# Minibinder designs against a DUF374 domain-containing protein from Rhodobacterales

Target sequence: MPLIASINAILARFSGNAIAFVYHRWSASWSVDKAEISRLEELSSAGEGVILVFWHGKFLPLFALLEGQHAVVFTSDGFRGAVIAQICQRFGHVPSILPPGGQGAAYRHMIRETRHGKTIAFATDGPLGPHRQAKPGAVRMASQLGFLILPVSAESQPARVMEKRWDKRVWPHWGATVTLRTGDPIRIPAGLKGDAVRKWTAIVTQAIDANEHRK

Starting binder, 70 residues: SEEYEEEIIKLLKKYGFNYLTEEELELIIEFAKKNNISIEILEIILKIFGKSPDSDDVDFLLLLIMAFSS

The two are predicted to dock like this:
């Protein structure tokens, strides 16, 4: 029993390391335009806490575009958590494993981890969608922590887009041109409850979409 | 070959990747062909994911196939 669990943890670690290595090489092949990262860097150097919000399908290009920004990424434990941790290490991000015990325990953990002017990354329509409908978690956290919400997205060309997946997952080609897009920061009022959270979550949804469809 | 693709499909179903979109299936086959992955190596990779893979595990599967490039 304990030996088998230890072997599985070792396999997850080696698999995660292999995944992180090839992902980093893949992203290194891209022609990257991330001039708009300066908006996040200016907010961070001013001491602002920032919640990056984006659609789940943009995860792959965004994770690499944001390399070195030390974004806190929340994940479950197990195999996926081990893989995400290796990817975070390779790309200069911060993995944080959510505790068991339901949404309340997870939320309290997220608040504890991010109290002091950190950058947080949220695929706001995840983990299960529907596509392009933000969940309220980022708005709740921004309201409680006094953090700014910053919409981000990526344009990838050429890329395969998995149109039949719920999240329209984007897989940039080797050597693709990959461009970071940042929207305007959004200040969420403190102390939001109930319907106000839903209203502001709708505003965030519109801001992410507007950022993706600029021009 | 057609036989190779059919064996990939069988293995994916055997290891719980049985609700893939057609796009995901095509991409897995494409990556396996491009990276010259044998059926034996693919089975080793698939065992890593355990009993109930989901859509995020497809991304990790594709990345593992790329990592076995020879």
């Amino acid at each position: 029993m304990p030996l088998i669990a230890s072997i599985n943890a070792i396999l997850a670690r080696f698999s995660g390391n292999a995944i992180a290595f090839v992902y980093h090489r893949w992203s290194a092949s891209w022609s990257v335009d991330k001039a708009e990262i300066s908006r996040l860097e200016e907010l961070s150097s001013a001491g602002e806490g920032v919640i990056l919000v984006f659609w789940h399908g943009k995860f792959l290009p965004l994770f690499a575009l944001l390399e070195g920004q030390h974004a806190v990424v929340f994940t479950s434990d197990g195999f996926r958590g081990a893989v995400i941790a290796q990817i975070c290490q390779r790309f200069g991000h911060v993995p944080s494993i959510l505790p068991p015990g339901g949404q309340g325990a997870a939320y309290r953990h997220m608040i504890r981890e991010t109290r002091h002017g950190k950058t947080i990354a949220f695929a706001t329509d995840g983990p299960l969608g529907p596509h392009r409908q933000a969940k309220p978690g980022a708005v709740r956290m921004a309201s409680q922590l006094g953090f700014l919400i910053l919409p981000v997205s990526a344009e990838s060309q050429p890329a395969r887009v998995m149109e039949k997946r719920w999240d329209k997952r984007v897989w940039p080609h080797w050597g693709a041109t990959v461009t970071l897009r940042t929207g305007d920061p959004i200040r969420i009022p403190a102390g939001l409850k109930g319907d106000a959270v839903r209203k502001w979550t709708a505003i965030v949804t519109q801001a992410i979409d507007a950022n993706e469809h600029r021009k | 070959s057609e036989e190779y693709e059919e064996e990939i499909i069988k293995l994916l179903k055997k290891y719980g990747f049985n609700y893939l979109t057609e796009e995901e299936l095509e991409l897995i086959i494409e990556f396996a062909k491009k990276n010259n992955i044998s059926i034996e190596i693919l089975e080793i990779i698939l065992k890593i994911f355990g009993k109930s893979p989901d859509s995020d595990d497809v991304d990790f599967l594709l990345l593992l196939i790329m990592a076995f490039s020879s």

All structures and binding outcomes here are computed predictions, not assay results.

## Round 1: L27M/I48W/F49L

The binder carrying L27M/I48W/F49L is predicted to underperform the starting design. Met27 keeps leucine's contacts with target Arg160 and Met162 and adds Trp171. However, binder positions 48 and 49 both let go of target Phe79: Trp48 packs against Leu11 and Phe14 instead, and Leu49 finds no steady partner. Uncovering Phe79 may be the cost, though the edits are not separated. The starting design remains the current lead.

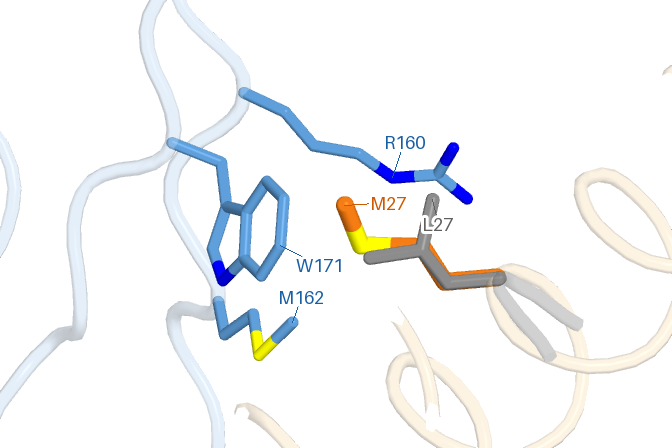
L27M beside target Arg160, Met162 and Trp171, with the old side chain gray, the new one orange and target residues blue. Each close-up shows one of several predicted models, with close polar atoms joined by dashes; the discussion ignores those that don't recur across predictions.

## Round 2: E23D/S55P/M66I

Relative to the current lead, E23D/S55P/M66I is predicted to favor complex formation. In binder helix 2, the shorter Asp23 preserves hydrogen bonds to the backbone of target Glu163 and Lys164. In helix 4, Pro55 loses serine's backbone hydrogen bond to target Arg165, while Ile66 keeps target Val22 but drops Trp26 and Trp174. These contacts do not explain the gain, and no single edit can take credit. All three carry forward.

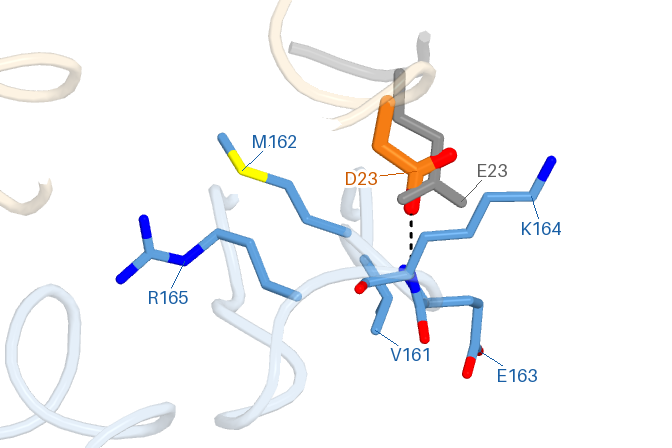
E23D beside the target segment from Val161 to Arg165.

## Round 3: L27F

For L27F, the computed verdict is stabilizing for binding. In the current lead, Leu27 packs only against target Arg160, whereas Phe27 also reaches Met162 and Trp171. The broad ring plausibly fills the space among these long and aromatic side chains better. Met27 reached the same residues in round 1, but its companion edits obscure its value. L27F joins the current lead.

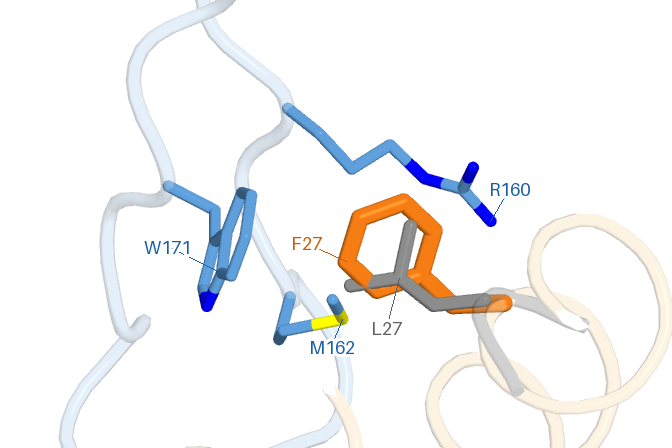
L27F with target Arg160, Met162 and Trp171.

## Round 4: T21D/D54Q/F60W

Introducing T21D/D54Q/F60W lowers the binder's predicted affinity. Asp21 adds a hydrogen bond to the backbone of target Arg165. Gln54 still lies against target Arg80, but without a complementary charge. Trp60 retains phenylalanine's contacts with target Ile19, Val83 and Ile87 while trading Arg80 for Ile84. The lost charge or the bulkier ring could be responsible, and none of the edits is kept.

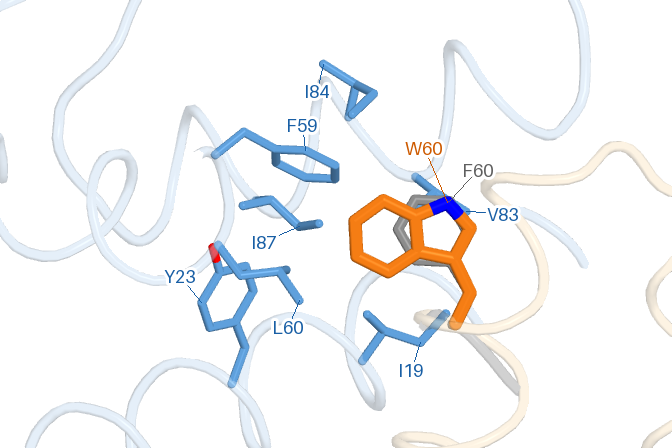
F60W among target Ile19, Tyr23, Phe59, Leu60, Val83, Ile84 and Ile87.

## Round 5: D59S

With D59S, predicted binding goes down sharply. Asp59, in binder helix 4, forms a salt bridge with target Arg169, hydrogen-bonds to Trp171 and packs against target Leu60. Serine retains only a hydrogen bond to Arg169. A small neutral side chain apparently cannot replace a carboxylate that serves both the arginine and the tryptophan. Asp59 stays.

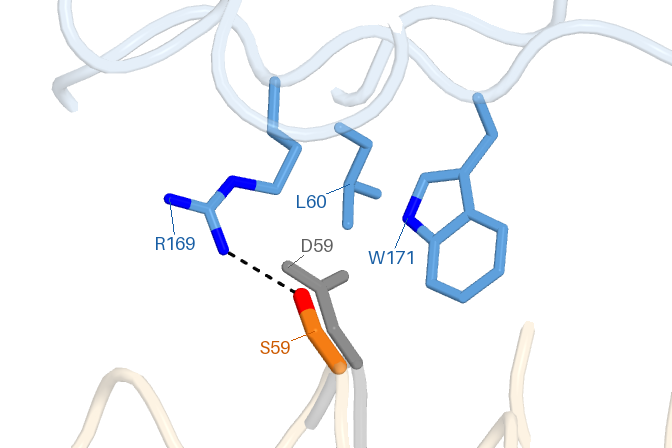
D59S with target Leu60, Arg169 and Trp171.

## Round 6: F49E

With F49E applied, binding is expected to be greatly reduced. Phe49, in the binder loop after helix 3, packs against target Phe79. The glutamate variant yields no reliable model of the complex, so its contacts are unknown. A charged group is probably a poor substitute for a ring against this nonpolar surface. The edit is dropped.

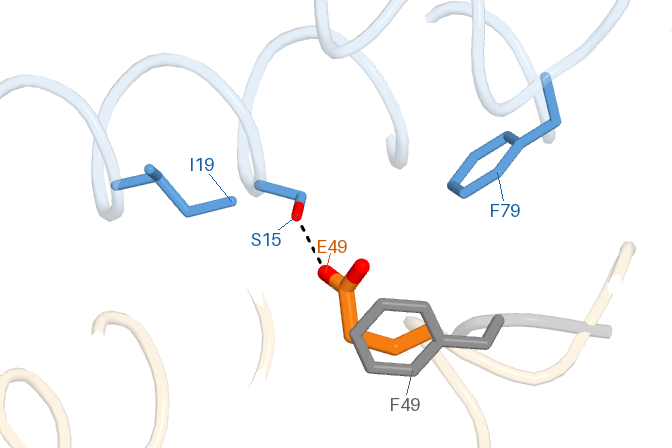
F49E near target Ser15, Ile19 and Phe79.

## Round 7: E26D/D57E/L64V

The binder carrying E26D/D57E/L64V is predicted to fall far short of the current lead. Beforehand, Glu26 only grazes target Arg160, Asp57 forms a salt bridge with Arg80, and Leu64 packs against Ser15 and Ile19. Each edit preserves chemical class but changes reach, and valine also suits a helix less well. With no dependable bound structure, the cause remains unresolved. All three are discarded.

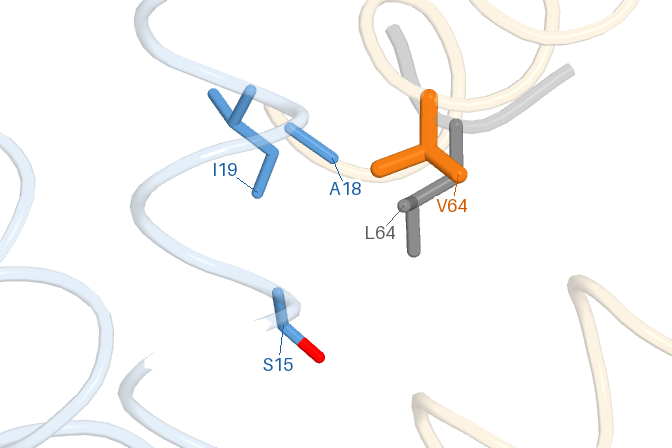
L64V near target Ser15, Ala18 and Ile19.

## Round 8: D23N/F31Y/D59Y

Relative to the current lead, D23N/F31Y/D59Y seems, in the prediction, to strongly disfavor complex formation. The edits neutralize Asp23 at the target's Glu163–Lys164 backbone, add a hydroxyl to Phe31 beside target Trp171, and remove the acid that pairs with target Arg169. The variant cannot be placed confidently on the target. Round 5 makes losing Asp59 a likely contributor, without clearing the other edits. None is kept.

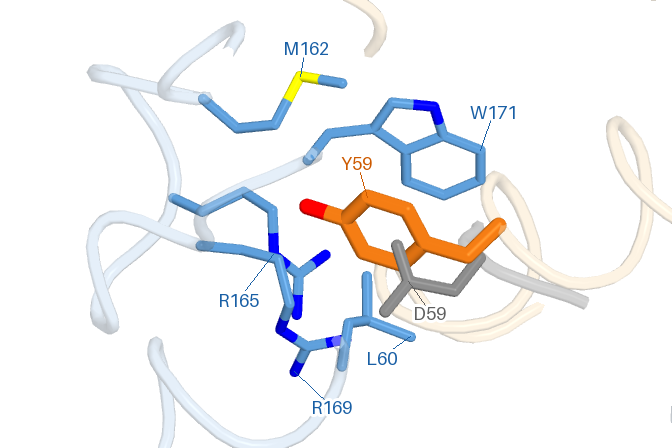
D59Y near target Leu60, Met162, Arg165, Arg169 and Trp171.

## Round 9: G50P

The modelled effect of G50P is to stabilize binding. Gly50 makes no steady target contact, whereas Pro50 packs against target Phe79 alongside binder Ile48 and Phe49. Binder Phe60 also picks up target Ile84. Proline likely helps by adding nonpolar surface against the ring, and may stiffen the loop as well. G50P joins the current lead.

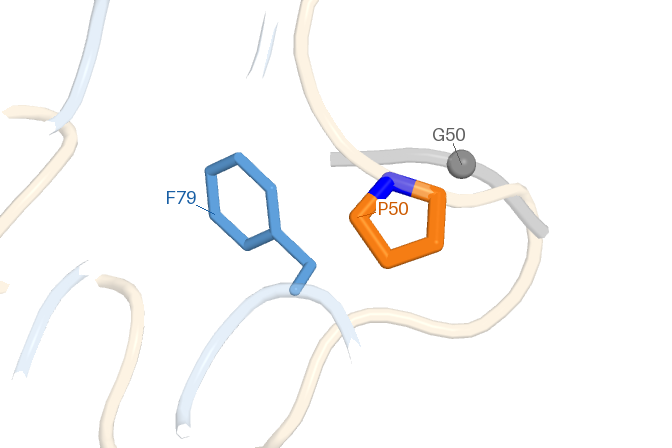
G50P beside target Phe79.

## Round 10: L63F

Introducing L63F keeps predicted affinity about the same. Leu63, in binder helix 4, already packs against target Ile19, Tyr23, Trp26 and Trp171. Phenylalanine adds target Val22 and Leu60, while binder Phe60 loses target Ile84. The site appears to accept either hydrophobic side chain without rewarding the extra bulk. Leu63 stays.

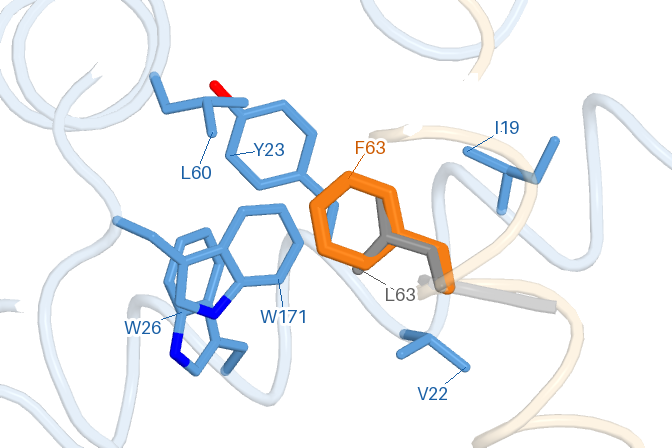
L63F among target Ile19, Val22, Tyr23, Trp26, Leu60 and Trp171.

## Round 11: E22D/I48V/D54M

Under E22D/I48V/D54M, predicted binding stays roughly put. Asp22 preserves the salt bridge with target Lys164, and Val48 still touches target Phe79. Met54 keeps the packing against target Arg80 and extends to Leu128. The unchanged outcome could conceal offsetting effects. The current lead is retained.

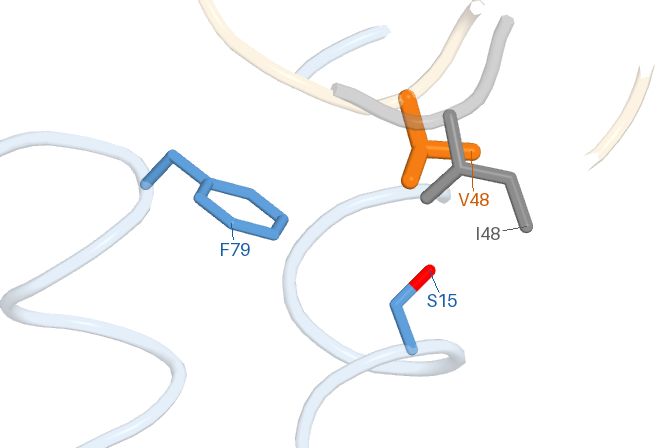
I48V near target Ser15 and Phe79.

## Round 12: I48V

With I48V applied alone, binding is expected to be reduced. Ile48, in binder helix 3, packs against target Phe79, but here the shorter valine loses that contact and merely brushes Leu11. Since valine did reach Phe79 in round 11, its fit seems marginal and dependent on the accompanying edits. Ile48 stays.

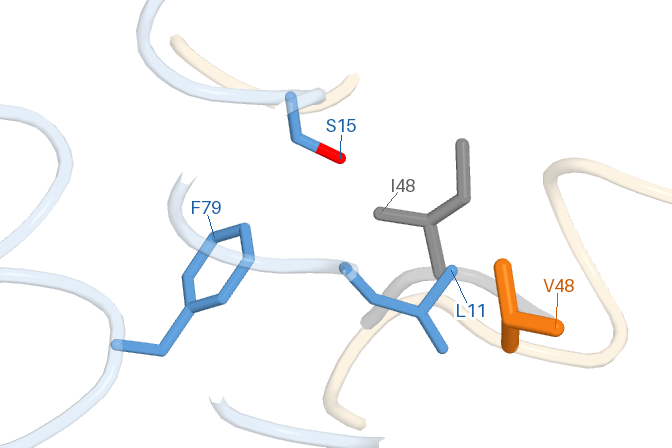
I48V with target Leu11, Ser15 and Phe79.

## Round 13: E24K/D59K/L62Y

The binder carrying E24K/D59K/L62Y is predicted to underperform the current lead by a wide margin. Glu24 and Asp59 form salt bridges with target Arg165 and Arg169, respectively, and Leu62 packs against target Trp171. No trustworthy complex emerges for the variant. Putting lysines opposite arginines probably turns attraction into repulsion, while the tyrosine's effect is unknown. The edits are dropped.

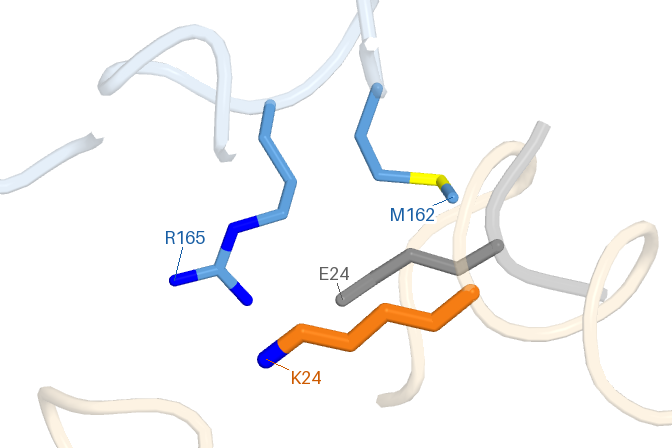
E24K beside target Met162 and Arg165, with the variant laid onto the earlier design's pose.

## Round 14: F49L

Relative to the current lead, F49L is predicted to disfavor complex formation. Leu49 still packs against target Phe79, but elsewhere binder Glu24, Asp59 and Phe60 lose packing against target Met162, Leu60 and Ile87, respectively. Together with rounds 1 and 6, this suggests that an aromatic ring seats the loop better than a smaller hydrophobe, and much better than an acid. Phe49 stays.

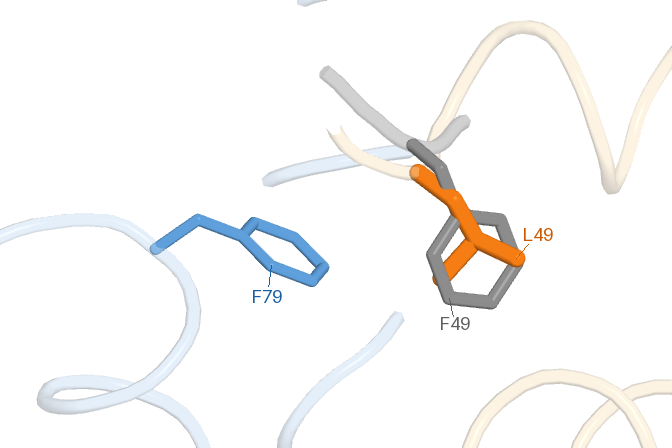
F49L beside target Phe79.

## Round 15: D23L

For D23L, the computed verdict is strongly destabilizing for binding. Leucine retains contact with target Met162 but cannot make aspartate's hydrogen bonds to the backbone of Glu163 and Lys164. Neighboring binder Glu22 also loses its salt bridge with target Lys164. The carboxylate, which glutamate also supplied in the starting design, appears to anchor helix 2 to this target loop. Asp23 stays.

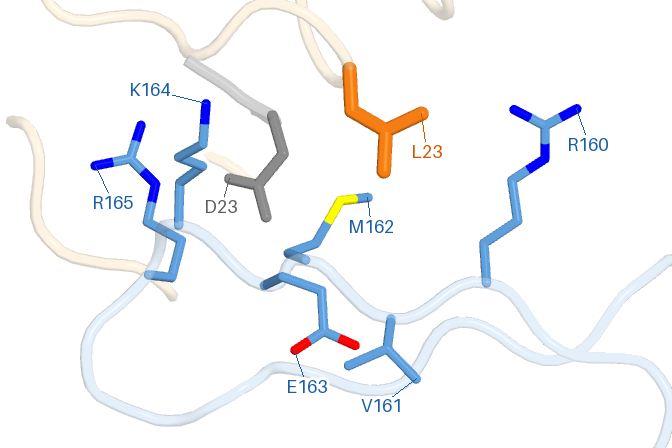
D23L beside the target segment from Arg160 to Arg165.

## Round 16: I44A

Introducing I44A leaves predicted affinity essentially unchanged. Position 44 lies in binder helix 3, and neither isoleucine nor alanine makes a steady target contact, which probably explains the tolerance. The edit is not adopted.

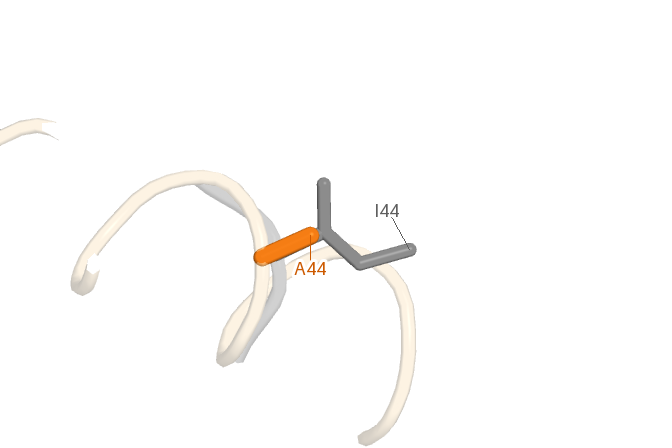
I44A, with no target residue close enough to draw.

## Round 17: S52E

With S52E, predicted binding holds about level. Neither serine nor glutamate at this binder loop position engages the target consistently, and binder Phe60 loses target Ile84 without apparent cost. Extra negative charge seems to offer little without a partner. Ser52 stays.

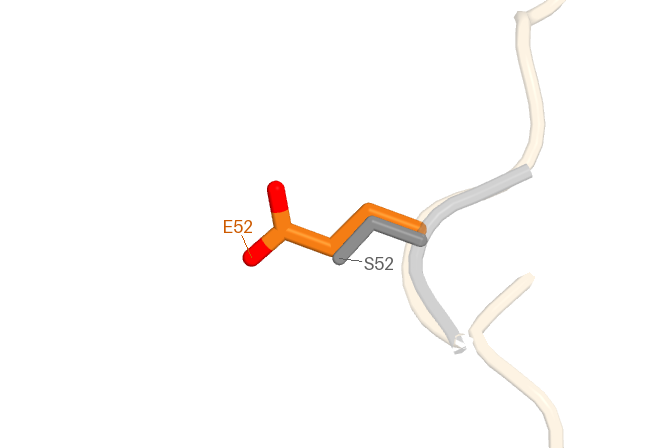
S52E, with no target residue near enough to show.

## The final design

The best design is the round 9 lead, carrying E23D/L27F/G50P/S55P/M66I. It is predicted to bind far better than the starting design, and its interface is modelled with confidence.

Final sequence: SEEYEEEIIKLLKKYGFNYLTEDELEFIIEFAKKNNISIEILEIILKIFPKSPDPDDVDFLLLLIIAFSS

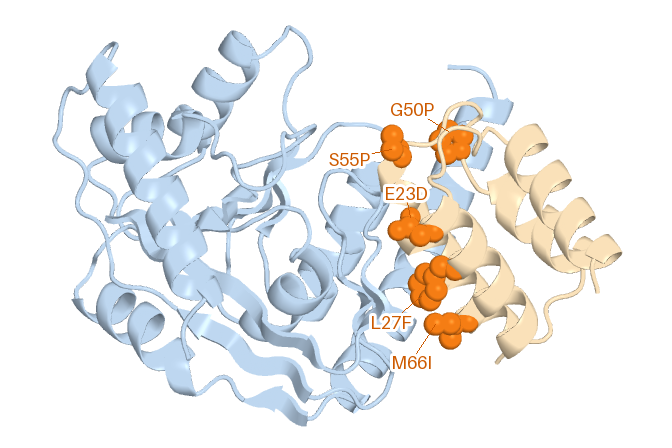
The whole final complex, with the target pale blue, the binder pale orange and side chains that differ from the start as orange spheres.

## What this target wants from a binder

The predictions favor acids placed precisely along the target's basic loop. Binder Asp23 holds the backbone of target Glu163 and Lys164, and Asp59 pairs with Arg169 beside Trp171. Replacing either alone, with leucine and serine respectively, is very costly. Binder Glu22, Glu24, Glu30, Asp56 and Asp57 add salt bridges to target Lys164, Arg160, Arg165, Arg169 and Arg80, though none is tested individually.

They also favor well-fitted nonpolar side chains. Binder Phe27 spans target Arg160, Met162 and Trp171, while Ile48, Phe49 and Pro50 gather around target Phe79. In binder helix 4, Phe60, Leu62, Leu63, Leu64 and Ile66 cover the hydrophobic surface that includes target Ile19, Val22, Trp26, Val83 and Trp171. Position 63 accepts leucine or phenylalanine.

The predictions argue against removing the acids at binder positions 23 and 59, putting a charge at 49, or shrinking 48 or 49 alone. Lysines facing the target's arginines are also suspect. Positions 44 and 52 tolerate the edits tried, but offer no predicted gain.